Designing a nanobody against YwnH

How does a binder grip a surface built largely from alanine, proline and leucine, with charged groups scattered among them? It must cover nonpolar atoms without crowding them, and find partners for the polar groups it buries. This is the problem posed by a site on YwnH, a putative phosphinothricin acetyltransferase from Alphaproteobacteria. All structures and outcomes here are computed predictions, and no binding has been measured.

Target sequence: MRDDGPSTRIAPITLDDVEGFHAALDSVARERRFLASFEAPPLEAAQVFVEANLREGNPHFVAHEGGRIVGWCDIKRSGRPVHAHCGVMGMGVVADRRGAGIGRALLGATLAAARAAGLLRVDLDVRAANTPAIALYERMGFRHEGRKVAAYNVDGAFDDLLVMGLVWPEGAAG

Starting nanobody: EVQLVESGGGVVQPGGSLRLSCVASRITVSKSQMAWYRQTPGNQRDWLATITPKGYTTYADSVKGRFTVSRDNAKNTVYLQMNSLRPEDTALYYCRDLSSKYWGQGTLVTVSS

Structure prediction before any mutation:
Amino acid sequence: MRDDGPSTRIAPITLDDVEGFHAALDSVARERRFLASFEAPPLEAAQVFVEANLREGNPHFVAHEGGRIVGWCDIKRSGRPVHAHCGVMGMGVVADRRGAGIGRALLGATLAAARAAGLLRVDLDVRAANTPAIALYERMGFRHEGRKVAAYNVDGAFDDLLVMGLVWPEGAAG
Amino acid sequence: EVQLVESGGGVVQPGGSLRLSCVASRITVSKSQMAWYRQTPGNQRDWLATITPKGYTTYADSVKGRFTVSRDNAKNTVYLQMNSLRPEDTALYYCRDLSSKYWGQGTLVTVSS
């Protein structure tokens, strides 16, 4: 018999997801391993961030599992005119759900939405030590564009940040 | 209170087409991210498609290429055009404003073999 464990559902974020998104973000941030912050911002700031993404049409997807949000991916379009075709990606998956394909599903949905919205380029920075994330980004078509030496410091433990970008051909925008 | 009224469901043969409508009140569909979902018995609602205020559309892989979301701002209405329907598309279909917690009653689509 097939094991029918809890199913994961990928969907755009909604306002009733803000608390769950905040909890997922906070848990990943508190690992002090992957994100630029060591804790989530206040819930009110997370609310404002989600509201802005919904208002501006910035892609923002979450993974639902049994009433819990277990991951997110968002791409925020640059506000400067010269960068208006670019977005900056952020994503995370809660520790107990990593390695189950959730990150790939989130990133795939979010990139598809970004491309449909007319973005031509998506940027990210990732710690050099985050080998699983780098492998995922490579499989999804991101290319290495640079290395910022010693750009990440947690309690005196330095790491490099890798710069990666995904560029789509012009003319796919409608 | 926000109200969303879905309609246009019915019985159709495999390979057929249906167009669903979602008439909204107390919100302006052209200023909201509007989305379609469906639900089969015993399962949670699945996201299908979204249309943004600027008119960009995105689709779940399961319906990409077969379903099209659109809107008519003058009628404050969102549409889901469903083509090449399959038995597994049988479900209760809902629309939603992503900035709202409200769900409508839904409209039933049955694709009978």

Residues are numbered sequentially along each chain, not by an antibody scheme. At the start, binder framework residues Q44 and W47 lie against the target, Q44 on R9 and W47 on A11, P12 and F61. The three binding loops, CDR1 to CDR3, supply the other main contacts. Each variant is made from the best design so far, the incumbent, and compared with it.

1. The model says T50D, in CDR2, greatly weakens the interface. Binder T50 only grazes target P12, and with aspartate there the nanobody cannot be placed reliably. Proline has no charge or hydrogen-bond donor to offer a carboxylate, so the likely cost is burying a charge without a partner.

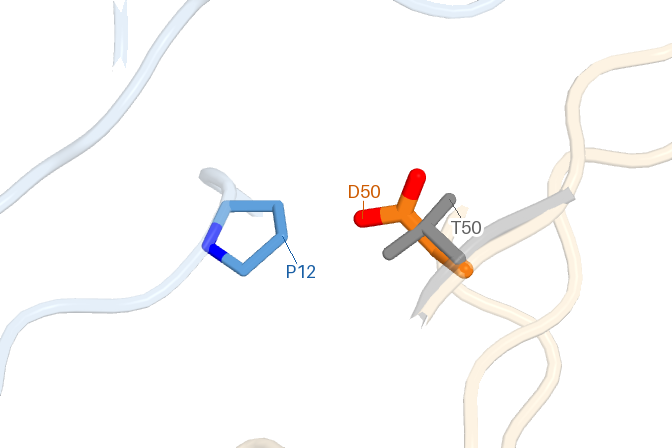
T50D near target P12, laid onto the earlier pose, with the old side chain gray, the new one orange and target residues blue. In every panel, a dashed line is a polar contact in that particular model; only those that persist from model to model count as bonds in the text.

2. T58L, also in CDR2, reads as a large loss for predicted binding. Binder T58 rests against A113 on a target helix, while the leucine variant has no dependable docking arrangement. Leucine might seem a natural partner for alanine, but this spot may favor a compact, polar side chain over a bulkier hydrocarbon.

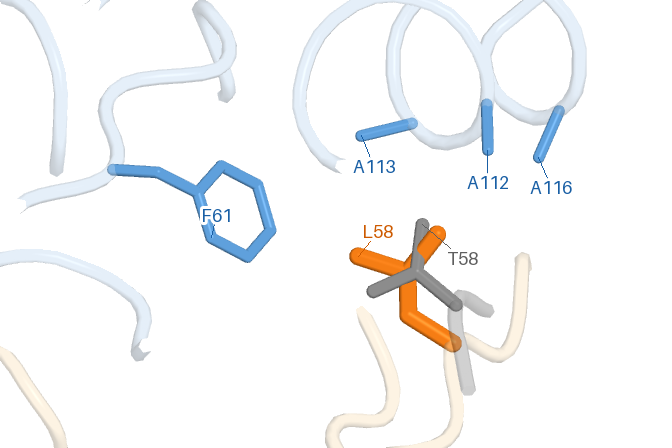
T58L with target F61, A112, A113 and A116.

3. If R96Q were made in CDR3, binding would be expected to suffer. Binder R96 touches target T14 and forms a salt bridge with D16. Glutamine can donate hydrogen bonds but has no charge, and its placement on the target is uncertain. The ion pair probably helps hold the loop in place.

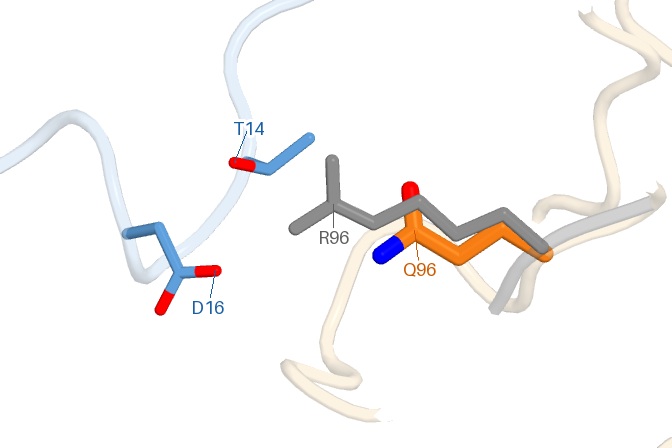
R96Q with target T14 and D16.

4. Carrying Q33F in CDR1, the binder is predicted to bind far worse than the incumbent. Binder Q33 lies against target L54 and hydrogen-bonds to its backbone. With phenylalanine, the model finds no convincing complex. A rigid ring may fit poorly where a slender amide approaches the target's main chain.

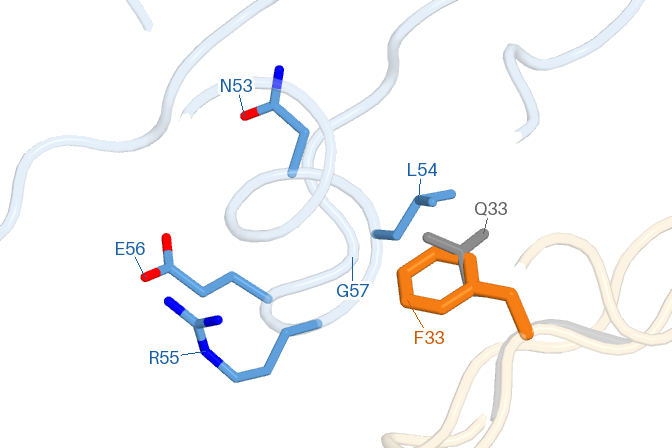
Q33F laid onto the earlier pose, with target N53, L54, R55, E56 and G57.

5. Together, Q33R and Y56R sharply weaken the modelled interface. Binder Q33 meets target L54, and Y56 in CDR2 covers target A117, but the double variant settles into no trustworthy position. Both mutations put long, charged side chains beside nonpolar ones. Either or both could be responsible.

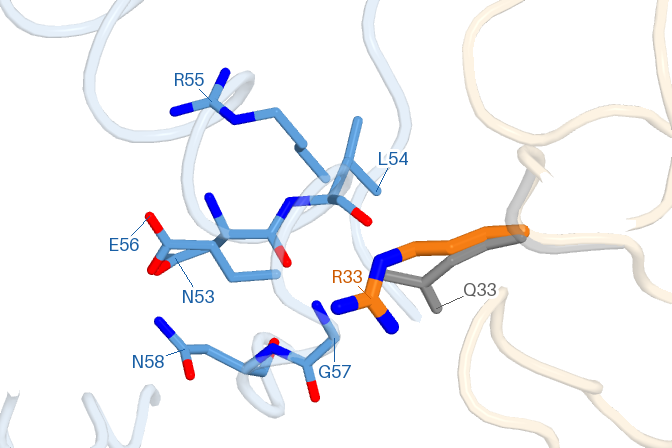
Q33R laid onto the earlier pose, with target N53, L54, R55, E56, G57 and N58.

6. Q33E amounts to a heavy loss for computed binding. Glutamate keeps nearly the shape of glutamine, yet the well-defined contact with target L54 gives way to an uncertain pose. Size is therefore an unlikely explanation. More plausibly, a carboxylate, which cannot donate a hydrogen bond, is poorly suited to the backbone carbonyls and leucine side chain here.

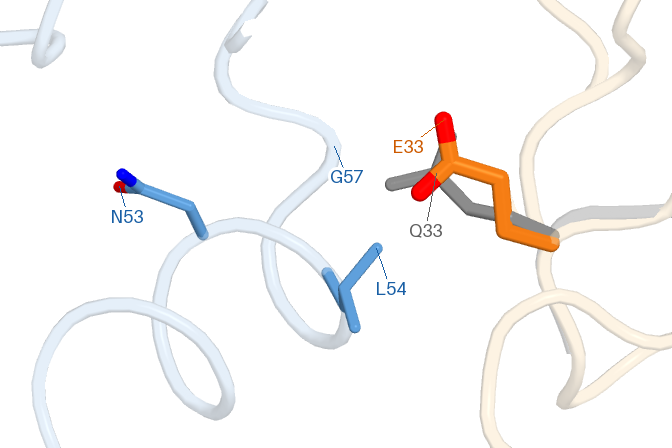
Q33E laid onto the earlier pose, with target N53, L54 and G57.

7. With L98T in CDR3, predicted binding would be badly compromised. Binder L98 contacts target P12 and T14, and its backbone hydrogen-bonds to the backbone of L15. The threonine variant cannot be docked with confidence. A branch and a hydroxyl so close to the main chain may disturb that backbone pairing.

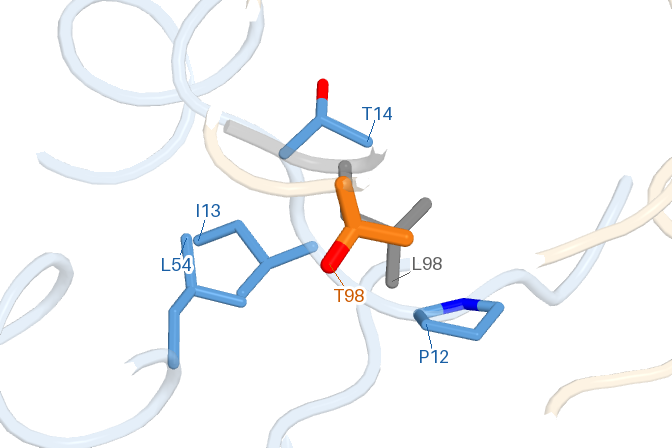
L98T with target P12, I13, T14 and L54.

8. Carrying Y56M and S99K, the binder is expected to bind much worse than the incumbent. Binder Y56 sits on target A117, while S99 in CDR3 only brushes L15 and L54. No reliable arrangement emerges for the variant. Losing a flat ring could hurt, as could setting a long lysine near two leucines, and this variant cannot separate the two.

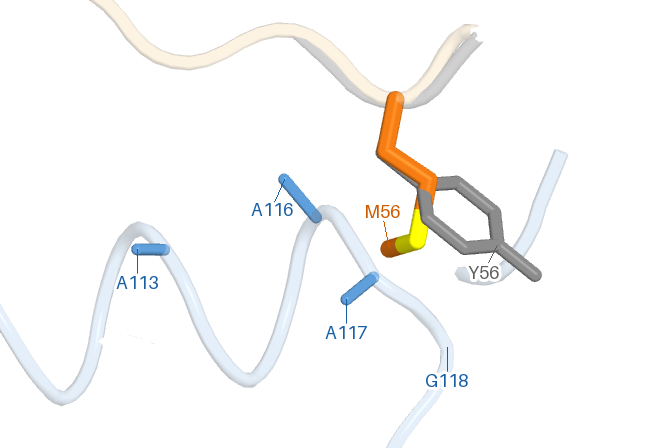
Y56M laid onto the earlier pose, with target A113, A116, A117 and G118.

9. The model says S99N weakens the interface. Asparagine makes fuller contact with target L54 than serine does, but neighboring binder L98 loses both its contact with T14 and its backbone hydrogen bond to L15. The larger side chain appears to shift the loop, gaining one contact at the expense of more useful ones.

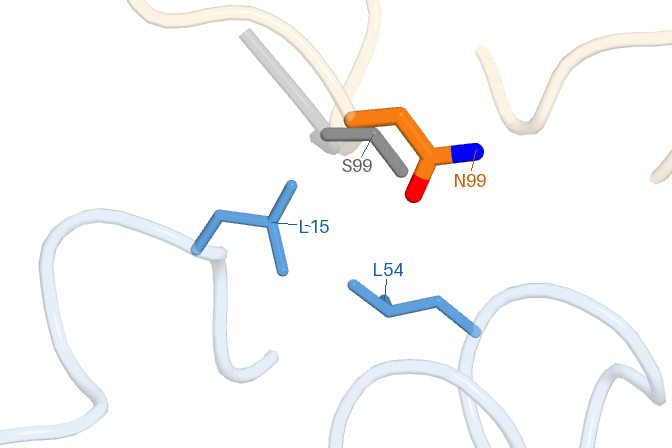
S99N with target L15 and L54.

10. Y56F with S100I is a gain for predicted binding. Without the tyrosine hydroxyl, the ring at binder position 56 lies across target A116 as well as A117, a sensible match for two methyl groups. Position 100 in CDR3 has no persistent target contact as either serine or isoleucine, but adjacent binder K101 now reaches target L15. The gain could come from the ring, from a reshaped loop or from both. The two mutations are carried forward in the new incumbent.

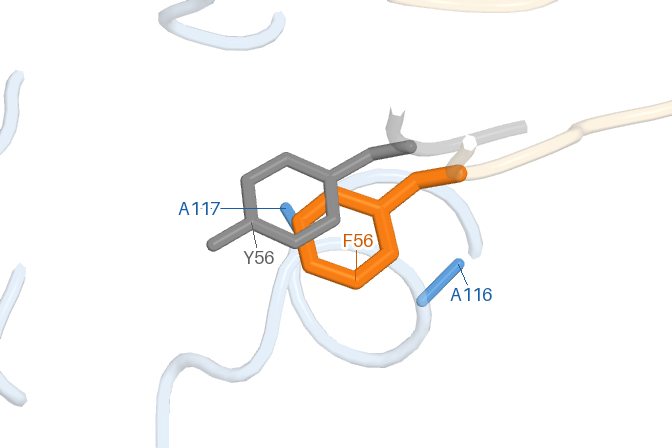
Y56F with target A116 and A117.

11. If R96K were made, binding would be expected to improve. Lysine keeps both the contact with target T14 and the salt bridge to D16, so the contacts alone do not explain the gain. Set beside the glutamine variant, the result suggests that positive charge matters here, and that the smaller ammonium group may fit more easily than a guanidinium. K96 joins the incumbent.

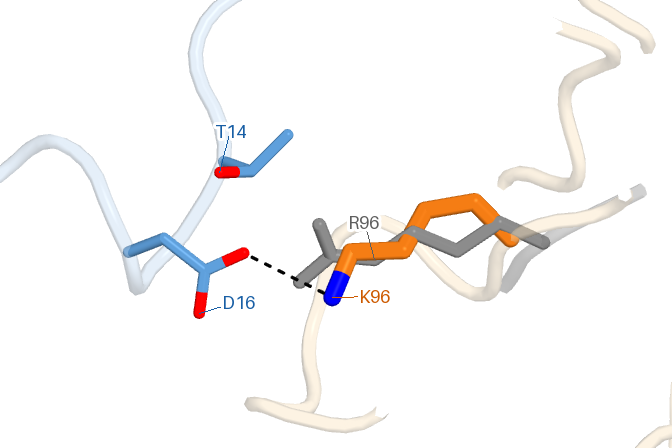
R96K with target T14 and D16.

12. Carrying L98D, the binder is predicted to bind far worse than the incumbent. By now binder L98 touches target L54 as well as P12 and T14, and still pairs with the L15 backbone. Aspartate leaves the complex poorly defined. It would bring a negative charge into a mostly nonpolar space, which is probably costly to strip of water.

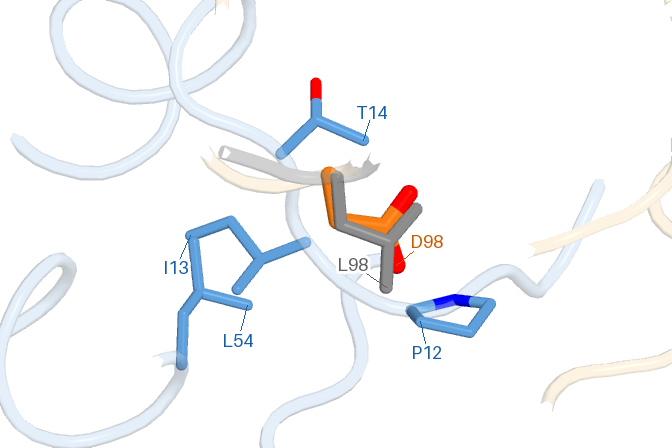
L98D with target P12, I13, T14 and L54.

13. In the model, S99Y weakens the interface. Where binder S99 lightly touches target L15 and L54, tyrosine leans on L54 and extends to E51. The added contact brings no benefit. As with asparagine, the loop may have trouble accommodating a larger residue, although no loss of neighboring contacts shows up this time.

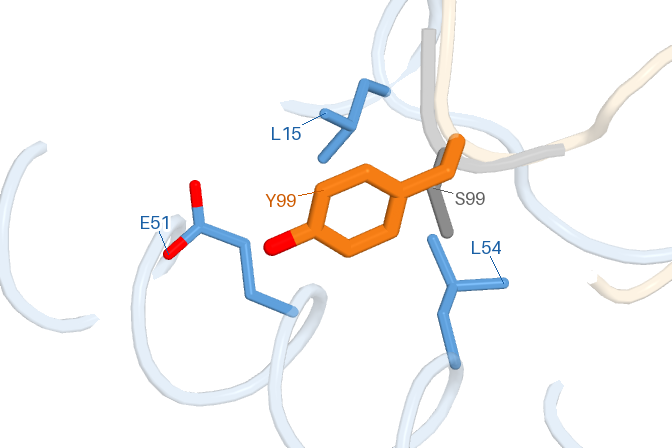
S99Y with target L15, E51 and L54.

14. L98G comes out as a gain for computed binding. Glycine gives up the side-chain contacts with target P12, T14 and L54 but keeps the backbone hydrogen bond to L15. Elsewhere, binder Q33 settles against L54 while losing its hydrogen bond to that residue's backbone. Leucine's bulk is evidently dispensable, and removing it may let the main chains meet with less strain. This also suggests that threonine and aspartate hurt through what they introduce, more than through lost leucine contacts. G98 is kept in the incumbent.

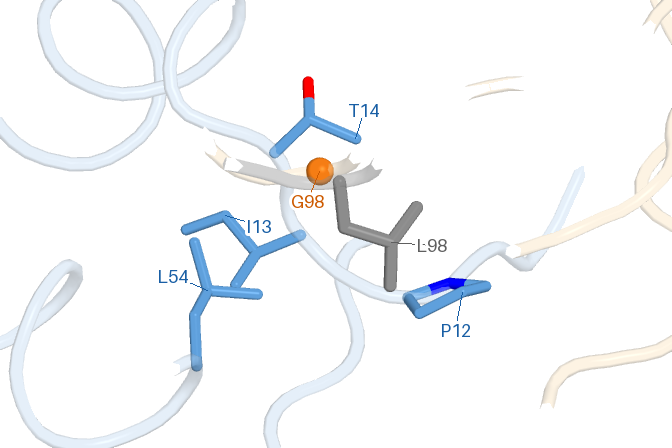
L98G with target P12, I13, T14 and L54.

15. With S99V, predicted binding would be compromised. Valine turns the light touch of binder S99 into firm contact with target L15 and L54, seemingly a good hydrophobic match. Yet an amide, an aromatic ring and now a branched hydrocarbon all fare worse than serine. Their common feature is greater size, which points to limited room in this part of the loop.

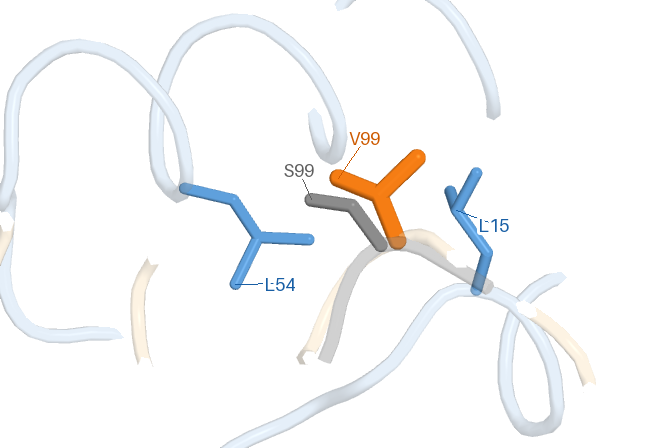
S99V with target L15 and L54.

16. Carrying T58N, the binder is expected to bind about as well as the incumbent. Asparagine preserves the contact with target A113, although binder framework residue D46 loses a contact with target R9 that the incumbent makes. Given the leucine result, position 58 seems to accept compact polar residues. With no clear gain, T58 stays.

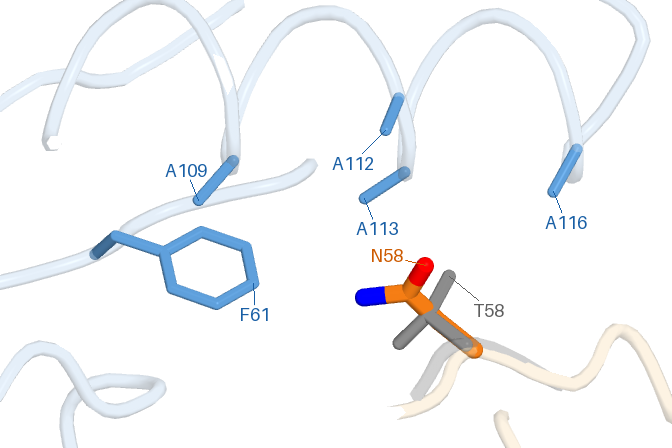
T58N with target F61, A109, A112, A113 and A116.

17. The model says G98M greatly weakens the interface. Methionine restores contact with target P12 and T14 and keeps the backbone bond to L15, while binder Q33 regains its hydrogen bond to L54. The interface looks richer, so the contacts do not account for the loss. A side chain here may impose strain, in keeping with glycine outperforming every other residue tried at this position.

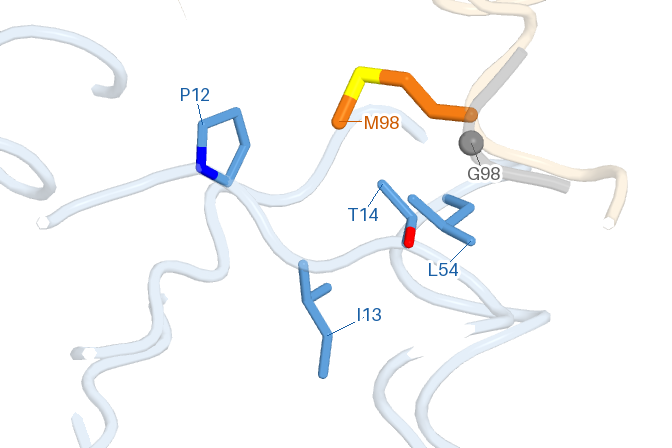
G98M with target P12, I13, T14 and L54.

The best design is the variant from step 14, carrying Y56F, R96K, L98G and S100I. Its modelled interface is well defined, and its predicted binding is far better than that of the starting nanobody.

Final sequence: EVQLVESGGGVVQPGGSLRLSCVASRITVSKSQMAWYRQTPGNQRDWLATITPKGFTTYADSVKGRFTVSRDNAKNTVYLQMNSLRPEDTALYYCKDGSIKYWGQGTLVTVSS

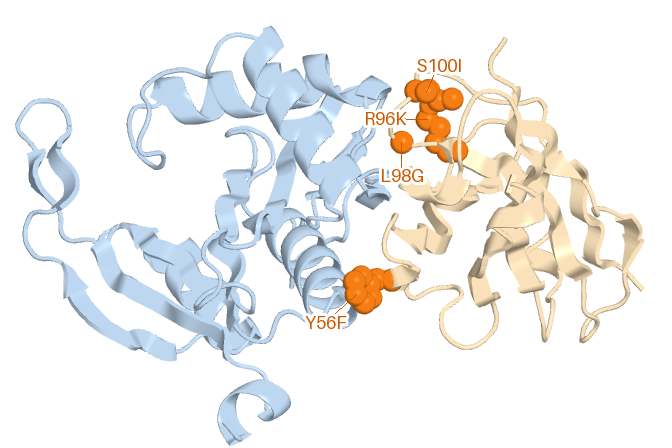
The final complex, with the target pale blue, the binder pale orange and side chains that differ from the start as orange spheres.

For this target, the predictions favor a CDR3 that pairs charges and backbones while adding little bulk. Binder position 96 needs a positive charge for target D16, with lysine preferred. Position 98 does best as glycine, bonded to the L15 backbone, and position 99 as serine. Binder K101 lies against target L15 and D16.

Around that loop, the favored design keeps glutamine at binder position 33 against target L54, and a compact polar residue, threonine or asparagine, at 58 against A113. Phenylalanine at 56 covers A116 and A117, though its benefit is never separated from that of I100. In the framework, W47 covers target A11, P12 and F61, while Q44 hydrogen-bonds to R9 and D46 forms a salt bridge with it. These framework positions are not tested by mutation.

The predictions argue against acidic residues at binder positions 33, 50 and 98, phenylalanine at 33, leucine at 58, loss of the charge at 96, threonine or methionine at 98, and larger side chains at 99. At this site, more contact does not reliably mean better predicted binding.